Mutating an antibody Fv against a DUF2513 domain-containing protein

The binder covers a surface made mostly of loops, with some helix and strand, on a DUF2513 domain-containing protein from Pseudomonadota. All structures and binding effects described here come from computational prediction, not from laboratory measurement.

Target sequence: MKRDWDTVRDILTKLESLPSTDHYLSLGDFELTDVSDAYAISYHMELLIEAGLVEGKMSRVLGGGPINFTATRLTWTGHEFLSL

Starting Fv: VH: DVQLQESGPSLVKPSQTLSLTCSVTGDKTNVPSLSWIRKFPGNRLEYMGYVDFGELTYYNPSLKSRISITRDTSKNQYYLDLNSVTTEDTATYYCANDNLDYWGQGTLVTVSA VL: DIVLTQSPATLSVTPGNSVSLSCRASQSIDDFIHWYQQKSHESPRLLIKFADLLDSGIPSRFSGSGSGTDFTLSINSVETEDFGMYFCQQSNQDPVTFGGGTKLEIK

Modelled complex:
């Protein structure tokens, strides 16, 4: 699966708009028109957490569906990335 | 927000199929997956399985081939079928989202002759 | 399956005092443990995700700790609305499993 910069920007922008660190994004907070959207969001969120742009946790579920998450905030690096 | 609500019969006879519906309403009705959980008398909780947005399923091996979880995207409804029930299947049945942070109110199903 | 053992089974407390509830896993589950409250005739309510992450809207008197096999839910200065059942749940390995619960009751 390739990185999609529109998906990355959507994720980072939604996190920036959270009213406080007590709020989270999960997969259900995104507009999902089909299952491929869910897989794409999940894939990009995992990469963003791994790269240190997003603070959060990926859920673990066997069975091969899109992995959900709890994303809490942008890191400093995530904010800098979005401003470019 | 999302609201979940279970519906179906409250009494089922042994050897029949227990069939329940979970209706999803609210601002965002597209859930990544929908889970079924049951609570037995005595407060024991058992995870039953899920169906995801792409209709992929997972079933707890303890339920083997007795369980079927399906969805109807046009109605935002999810269905649980549990075949060949016995009195041991008497429980409160819940539907919940994939993170198990939104739960329905639960519906008690009694299996009795 | 991963067995979660909660202790004590029942905990009596006077409002205003603090309590700790234990959940032990039969094998390491890292921090993939979650805590729920369930009052009579209600559905479970998520309190804590991933051992120590407070869910949105949950009062700060609730906290969680632990990793590996030993986990604790703490309630600082118990309030009357806190009485009920508490369950831990693991998401490290399918099937998802729940602890047997701890009943928190008024002393």
């Amino acid at each position: 699966m390739k990185r999609d910069w529109d998906t990355v920007r959507d994720i980072l922008t939604k996190l920036e708009s959270l009213p406080s660190t007590d709020h989270y994004l999960s997969l259900g907070d995104f507009e999902l028109t089909d299952v491929s959207d869910a897989y794409a969001i999940s894939y990009h969120m995992e990469l963003l957490i791994e790269a240190g742009l997003v603070e959060g946790k990926m859920s673990r579920v066997l069975g091969g569906g899109p992995i959900n998450f709890t994303a809490t905030r942008l890191t400093w690096t995530g904010h800098e990335f979005l401003s470019l | 927000d999302v609201q979940l609500q279970e519906s179906g019969p409250s009494l089922v006879k042994p050897s029949q199929t227990l069939s329940l519906t979970c209706s999803v309403t609210g601002d965002k009705t597209n859930v990544p997956s929908l889970s079924w959980i049951r609570k037995f008398p005595g407060n024991r909780l058992e995870y039953m399985g899920y169906v995801d947005f792409g209709e992929l399923t997972y079933y707890n091996p303890s339920l083997k081939s007795r369980i079927s979880i399906t969805r109807d995207t046009s109605k935002n409804q999810y269905y649980l079928d549990l075949n060949s029930v016995t009195t041991e299947d008497t429980a409160t049945y819940y539907c919940a989202n994939d993170n198990l942070d939104y739960w329905g109110q639960g519906t008690l199903v009694t299996v009795s002759a | 399956d991963i067995v979660l053992t909660q202790s004590p089974a029942t905990l009596s407390v006077t409002p205003g005092n603090s309590v700790s509830l234990s959940c032990r896993a039969s094998q390491s589950i890292d921090d993939f443990i979650h805590w729920y409250q369930q009052k009579s005739h209600e559905s479970p309510r998520l309190l804590i995700k991933f051992a120590d992450l407070l869910d949105s809207g949950i009062p700060s008197r609730f906290s969680g700790s632990g990793s590996g096999t030993d986990f604790t839910l703490s309630i600082n200065s118990v309030e009357t609305e806190d009485f009920g059942m508490y369950f831990c749940q693991q998401s490290n390995q399918d099937p998802v499993t729940f602890g047997g619960g701890t009943k928190l009751e008024i002393k």

Residues are numbered sequentially along each chain, without an antibody numbering scheme. Each mutant is built on, and compared with, the current lead, which at first is the starting Fv.

The first mutant combines heavy-chain P32Y in CDR-H1 with light-chain F32V in CDR-L1. The proline rests on target L27 and G28, and the phenylalanine on target R60. In our computational screen, the pair is predicted to weaken binding. The mutant has no reliable pose, so its contacts are unknown. Tyrosine may crowd a snug site, or valine may offer the arginine too little surface.

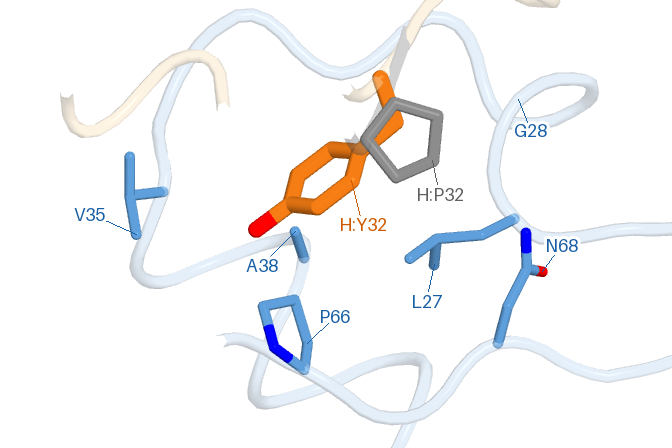
Heavy-chain P32Y near target L27, G28 and V35, with the old side chain gray, the new one orange and target residues blue, as in all the close-ups. Only one of the repeated predictions is pictured each time, with dashes for its possible hydrogen bonds; some don't hold up in repeat predictions, and the text doesn't count them.

Light-chain D31W replaces a CDR-L1 aspartate that forms a salt bridge with target K57. This variant is predicted to associate far less readily than the current lead, and cannot be placed with confidence. Tryptophan is bulky and uncharged, so the lysine probably loses a valuable partner.

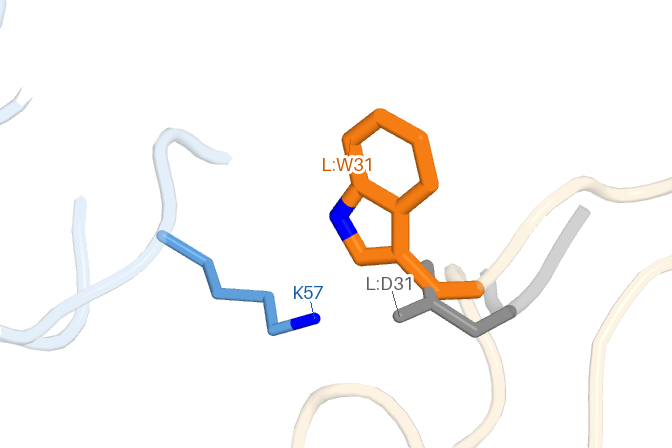
Light-chain D31W beside target K57.

Heavy-chain Y50M changes a CDR-H2 tyrosine lying against target V61, while light-chain D31Y changes the partner of target K57. Following these mutations, the Fv is expected to bind more weakly. Its pose is uncertain. Both aromatic replacements of D31 remove the negative charge, which makes the salt bridge a plausible cause, though the methionine's effect cannot be separated.

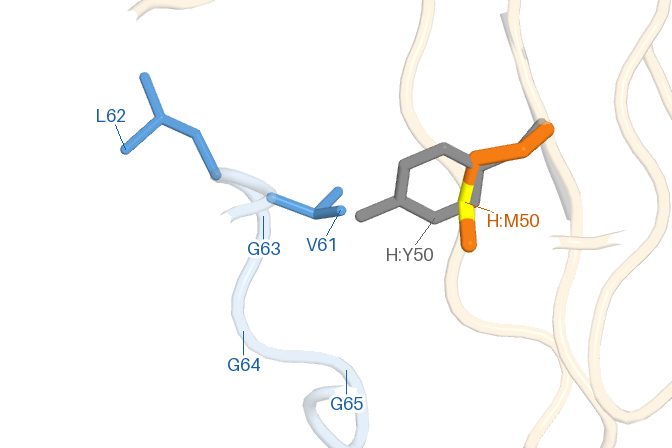
Heavy-chain Y50M, laid onto the earlier design's pose, with target V61 to G65.

Heavy-chain K28H alters a CDR-H1 lysine that hydrogen-bonds to the backbone of target D29. If we introduce it, the prediction is looser binding, with no dependable pose. Histidine is shorter and mostly neutral, so it may miss the backbone and complement the acidic target D29 and E31 less well.

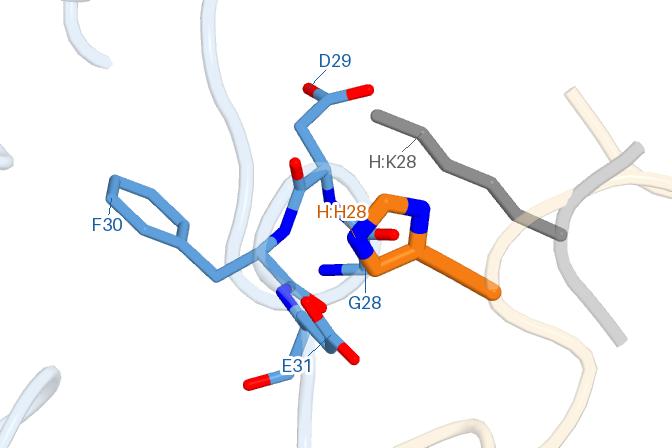
Heavy-chain K28H, laid onto the earlier design's pose, with target G28 to E31.

Heavy-chain G54P in CDR-H2 comes with light-chain D55S in CDR-L2. The original residues only graze target V35 and Y24, respectively. The screen predicts that the pair weakens binding, and yields no trustworthy pose. Such slight contacts explain little, but proline cannot adopt many of the backbone angles open to glycine and may distort the loop.

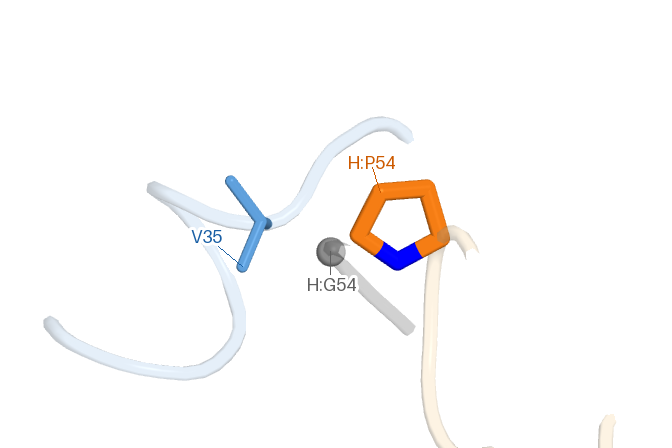
Heavy-chain G54P beside target V35.

Heavy-chain G54P, at the edge of target V35, is now paired with light-chain S56G, which removes a CDR-L2 hydrogen bond to the backbone of target D22. This variant is expected to associate less readily than the current lead. Its placement is again unresolved. The shared proline is a reasonable suspect, although it is never tested alone and the missing hydroxyl could also matter.

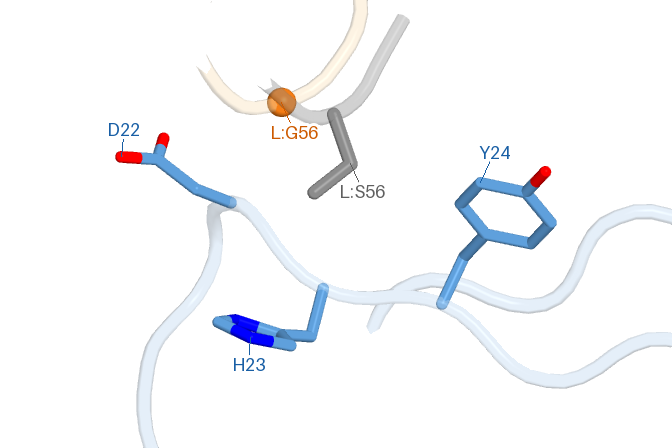
Light-chain S56G with target D22, H23 and Y24.

Heavy-chain N99D puts a charge on a CDR-H3 residue that sits against target N68. Following this mutation, the Fv is predicted to bind about as strongly as before. The aspartate keeps that contact and hydrogen-bonds to target S59 and N68, while light-chain V96 meets target L62. However, light-chain L54 and D94 lose their hydrogen bonds to target Y24 and L62. Gains and losses appear to cancel, and the starting Fv remains the current lead.

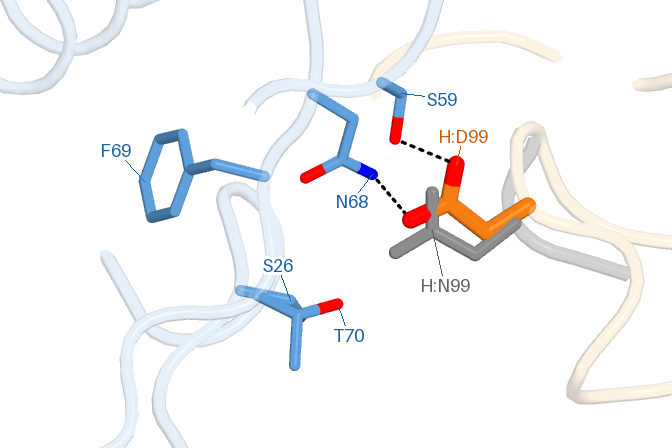
Heavy-chain N99D among target S26, S59, N68 and T70.

Heavy-chain L56I changes a CDR-H2 leucine lying over target G64, and light-chain L53T changes a CDR-L2 leucine against target Y24. If we introduce both, the model expects looser binding and settles on no clear pose. Both replacements branch close to the backbone, which may fit these flat surfaces less well, and threonine is also smaller and more polar.

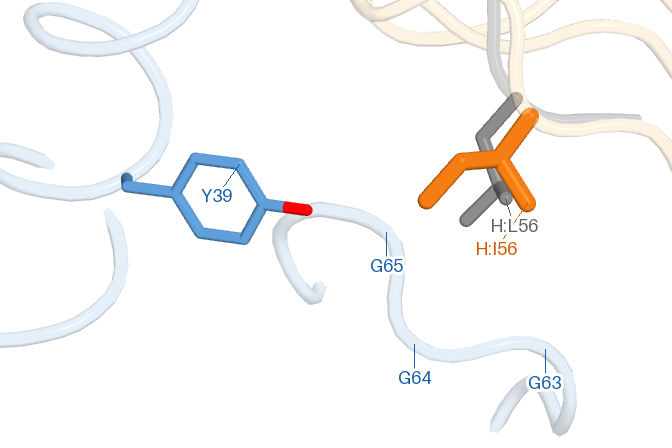
Heavy-chain L56I, laid onto the earlier design's pose, with target Y39 and G63 to G65.

Heavy-chain D98A replaces a CDR-H3 aspartate that touches and hydrogen-bonds to target N68. It comes with light-chain N92Y, at a CDR-L3 position just brushing target R60. In our computational screen, the pair is predicted to weaken binding greatly. With no reliable pose, the cause is open: alanine has no side-chain hydrogen bond to offer, and tyrosine may crowd the arginine.

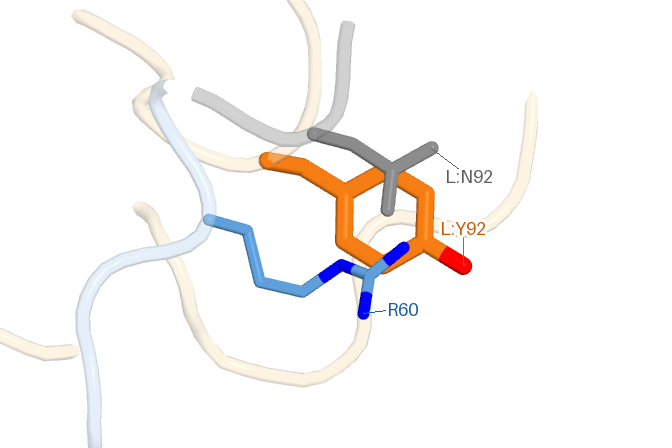
Light-chain N92Y beside target R60.

Heavy-chain F53Y adds a hydroxyl to the CDR-H2 ring covering target L32, T33, D34 and V35, and heavy-chain N99Q lengthens the residue against target N68. The variant is predicted to associate less readily than the current lead, and its pose is unclear. The hydroxyl may suit a partly hydrophobic patch poorly, or glutamine may be too long where asparagine and aspartate both fit.

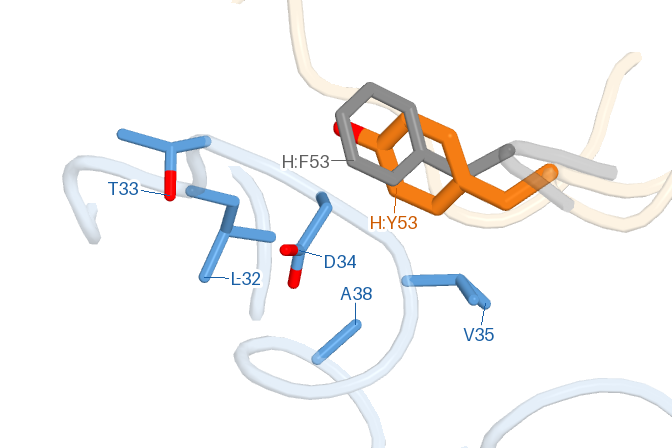
Heavy-chain F53Y with target L32 to V35 and A38.

Heavy-chain N30D changes a CDR-H1 asparagine hydrogen-bonded to the backbone of target L32, and light-chain N92Q extends the residue skimming target R60. Following these mutations, modelled binding is weaker, with no firm placement. Aspartate lacks the amide's hydrogen-bond donor and brings negative charge to an acidic stretch. That is a plausible cause, though the glutamine may contribute.

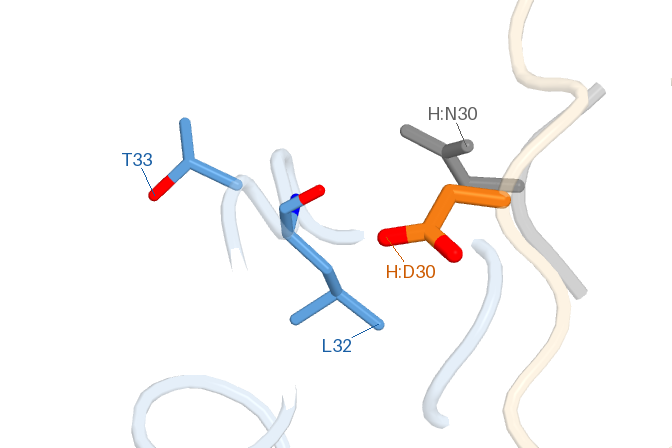
Heavy-chain N30D, laid onto the earlier design's pose, with target L32 and T33.

Light-chain S91D replaces a CDR-L3 serine in marginal contact with target R60. If we introduce it, the prediction is much tighter binding, and this mutant becomes the current lead. The aspartate itself only skirts target R60, V61 and L62. Elsewhere, heavy-chain K28 meets target F30, heavy-chain D52 hydrogen-bonds to the backbone of target G65, and heavy-chain F53 trades target T33 for A38. Heavy-chain D98 lies less closely against target N68, and light-chain L54 loses its bond to target Y24. Negative charge near the arginine may help seat the Fv, but no salt bridge from D91 appears, and the contacts do not fully explain so large a gain.

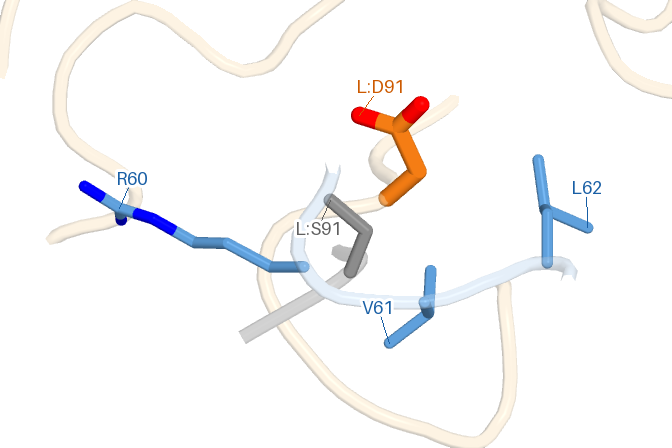
Light-chain S91D with target R60, V61 and L62.

Heavy-chain Y50M is next combined with heavy-chain D98E. In the current lead, the tyrosine lies against target L62 and G63 and hydrogen-bonds to the G63 backbone, while the aspartate bonds to target N68. The screen predicts that the pair strengthens binding, so both are carried forward. Methionine keeps the L62 contact, joined by heavy-chain Y58, and glutamate bonds to the backbone of target G28 instead of N68. Heavy-chain F53 regains target T33, while heavy-chain K28 draws away from target D29 and F30, and heavy-chain P32 from target L32. Flexible methionine may mould around the leucine, and glutamate's length may give it a better partner, but neither can take sole credit. The earlier setback with Y50M may therefore reflect D31Y or the different background.

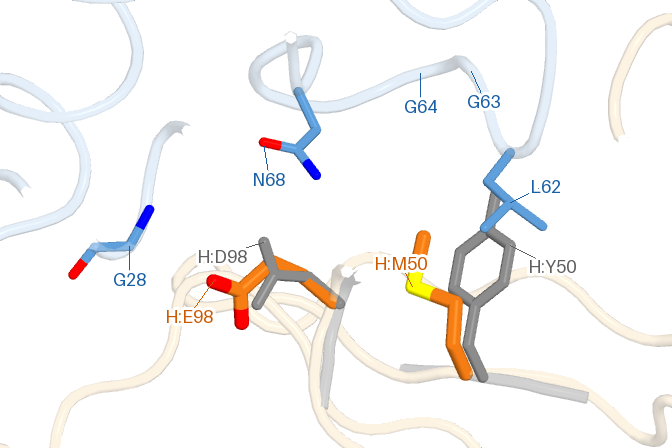
Heavy-chain Y50M and D98E with target G28, L62 to G64 and N68.

Light-chain D91N and V96T both fall in CDR-L3, where the aspartate now rests against target V61 and the valine grazes it. This variant is predicted to associate far less readily than the current lead. The asparagine only brushes target S59 and R60, and the threonine target L62. Heavy-chain Y58 and light-chain D94 gain contacts at target L62 and G63, but heavy-chain M50 loses L62, and both heavy-chain D101 and light-chain D55 lose hydrogen bonds to target Y24. Together with S91D, this suggests that charge matters at light-chain 91, although a polar threonine near hydrophobic residues may share the blame.

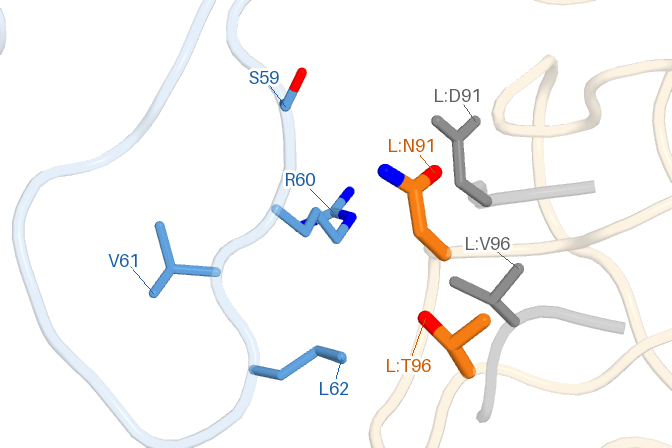
Light-chain D91N and V96T with target S59 to L62.

Heavy-chain L34V changes a CDR-H1 residue with no steady target contact, and heavy-chain F53L changes the ring over target L32 to V35. Following these mutations, the Fv is predicted to bind more strongly, and the mutant becomes the current lead. The new leucine keeps target L32, D34 and V35 but gives up T33, while the new valine stays clear of the target. Heavy-chain K28 returns to target D29 and F30, and the heavy-chain T29 backbone bonds to target E31. The smaller side chains may let CDR-H1 settle closer, though their separate effects are unknown.

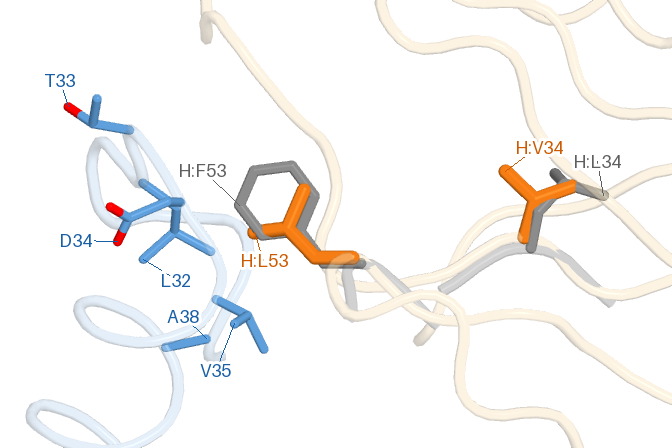
Heavy-chain F53L and L34V with target L32 to V35 and A38.

Light-chain K49I replaces a framework lysine against target Y24 and T70, and light-chain S56R replaces a serine now only skimming target D22 and H23. If we introduce both, predicted binding holds about steady, and the current lead stays. Isoleucine keeps Y24 but loses T70, while arginine lies against H23. One contact may simply offset the other.

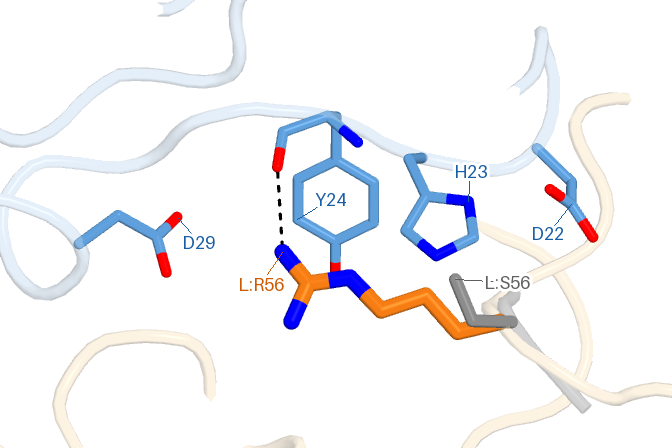
Light-chain S56R with target D22, H23, Y24 and D29.

Heavy-chain L53G removes the side chain covering target L32, D34 and V35. In our computational screen, it is predicted to weaken binding greatly, leaving no credible pose. Since phenylalanine and leucine both serve here, the patch probably needs hydrophobic bulk, and glycine may also loosen the loop.

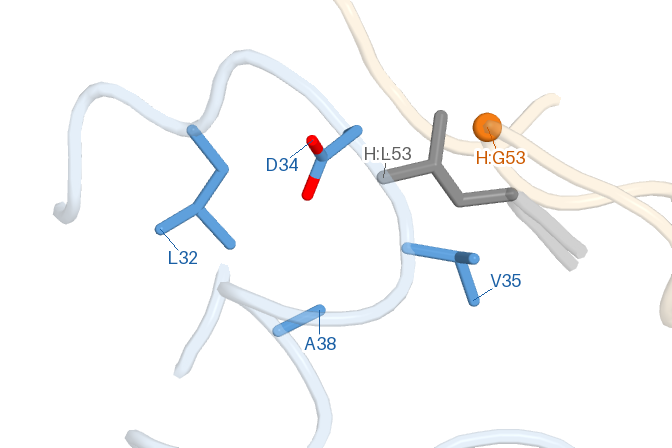
Heavy-chain L53G with target L32, D34, V35 and A38.

The best design overall carries light-chain S91D and heavy-chain L34V, Y50M, F53L and D98E. It is predicted to bind far better than the starting Fv, with a confidently modelled interface.

Final Fv: VH: DVQLQESGPSLVKPSQTLSLTCSVTGDKTNVPSVSWIRKFPGNRLEYMGMVDLGELTYYNPSLKSRISITRDTSKNQYYLDLNSVTTEDTATYYCANENLDYWGQGTLVTVSA VL: DIVLTQSPATLSVTPGNSVSLSCRASQSIDDFIHWYQQKSHESPRLLIKFADLLDSGIPSRFSGSGSGTDFTLSINSVETEDFGMYFCQQDNQDPVTFGGGTKLEIK

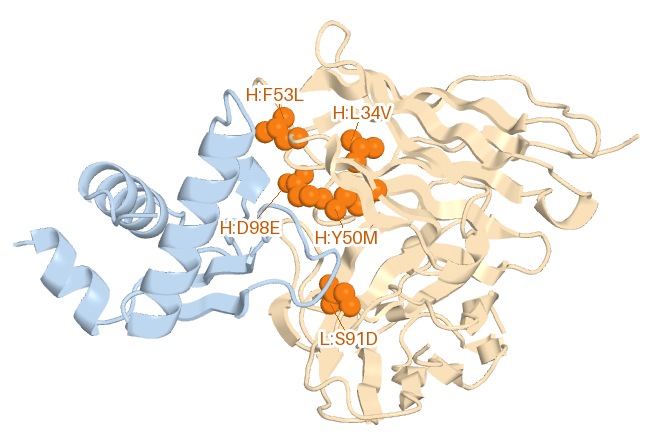
The whole final complex, with the target pale blue, the binder pale orange and side chains that differ from the start as orange spheres.

Around target K57 and R60, the predictions favor an acidic light chain. The clearest evidence is for aspartate at light-chain 31 and 91. In the final model, light-chain D31 forms a salt bridge with target K57 and light-chain D30 with target R60, supported by light-chain F32, F50 and N92. They also favor hydrophobic cover in two places: leucine at heavy-chain 53 over target L32 and V35, and heavy-chain M50, flanked by Y47 and Y58, around target L62.

Along target G28 to T33, the favored residues are heavy-chain K28, T29, N30 and P32, with heavy-chain E98 reaching the target backbone. Heavy-chain 99 suits a short polar side chain near target N68, and target Y24 takes hydrogen bonds from heavy-chain D101 and light-chain D55.

The predictions argue against tryptophan at light-chain 31, histidine at heavy-chain 28 and glycine at heavy-chain 53. Less certainly, because these come only in pairs, they discourage proline at heavy-chain 54, aspartate at heavy-chain 30, alanine at heavy-chain 98, asparagine at light-chain 91 and larger residues at light-chain 92.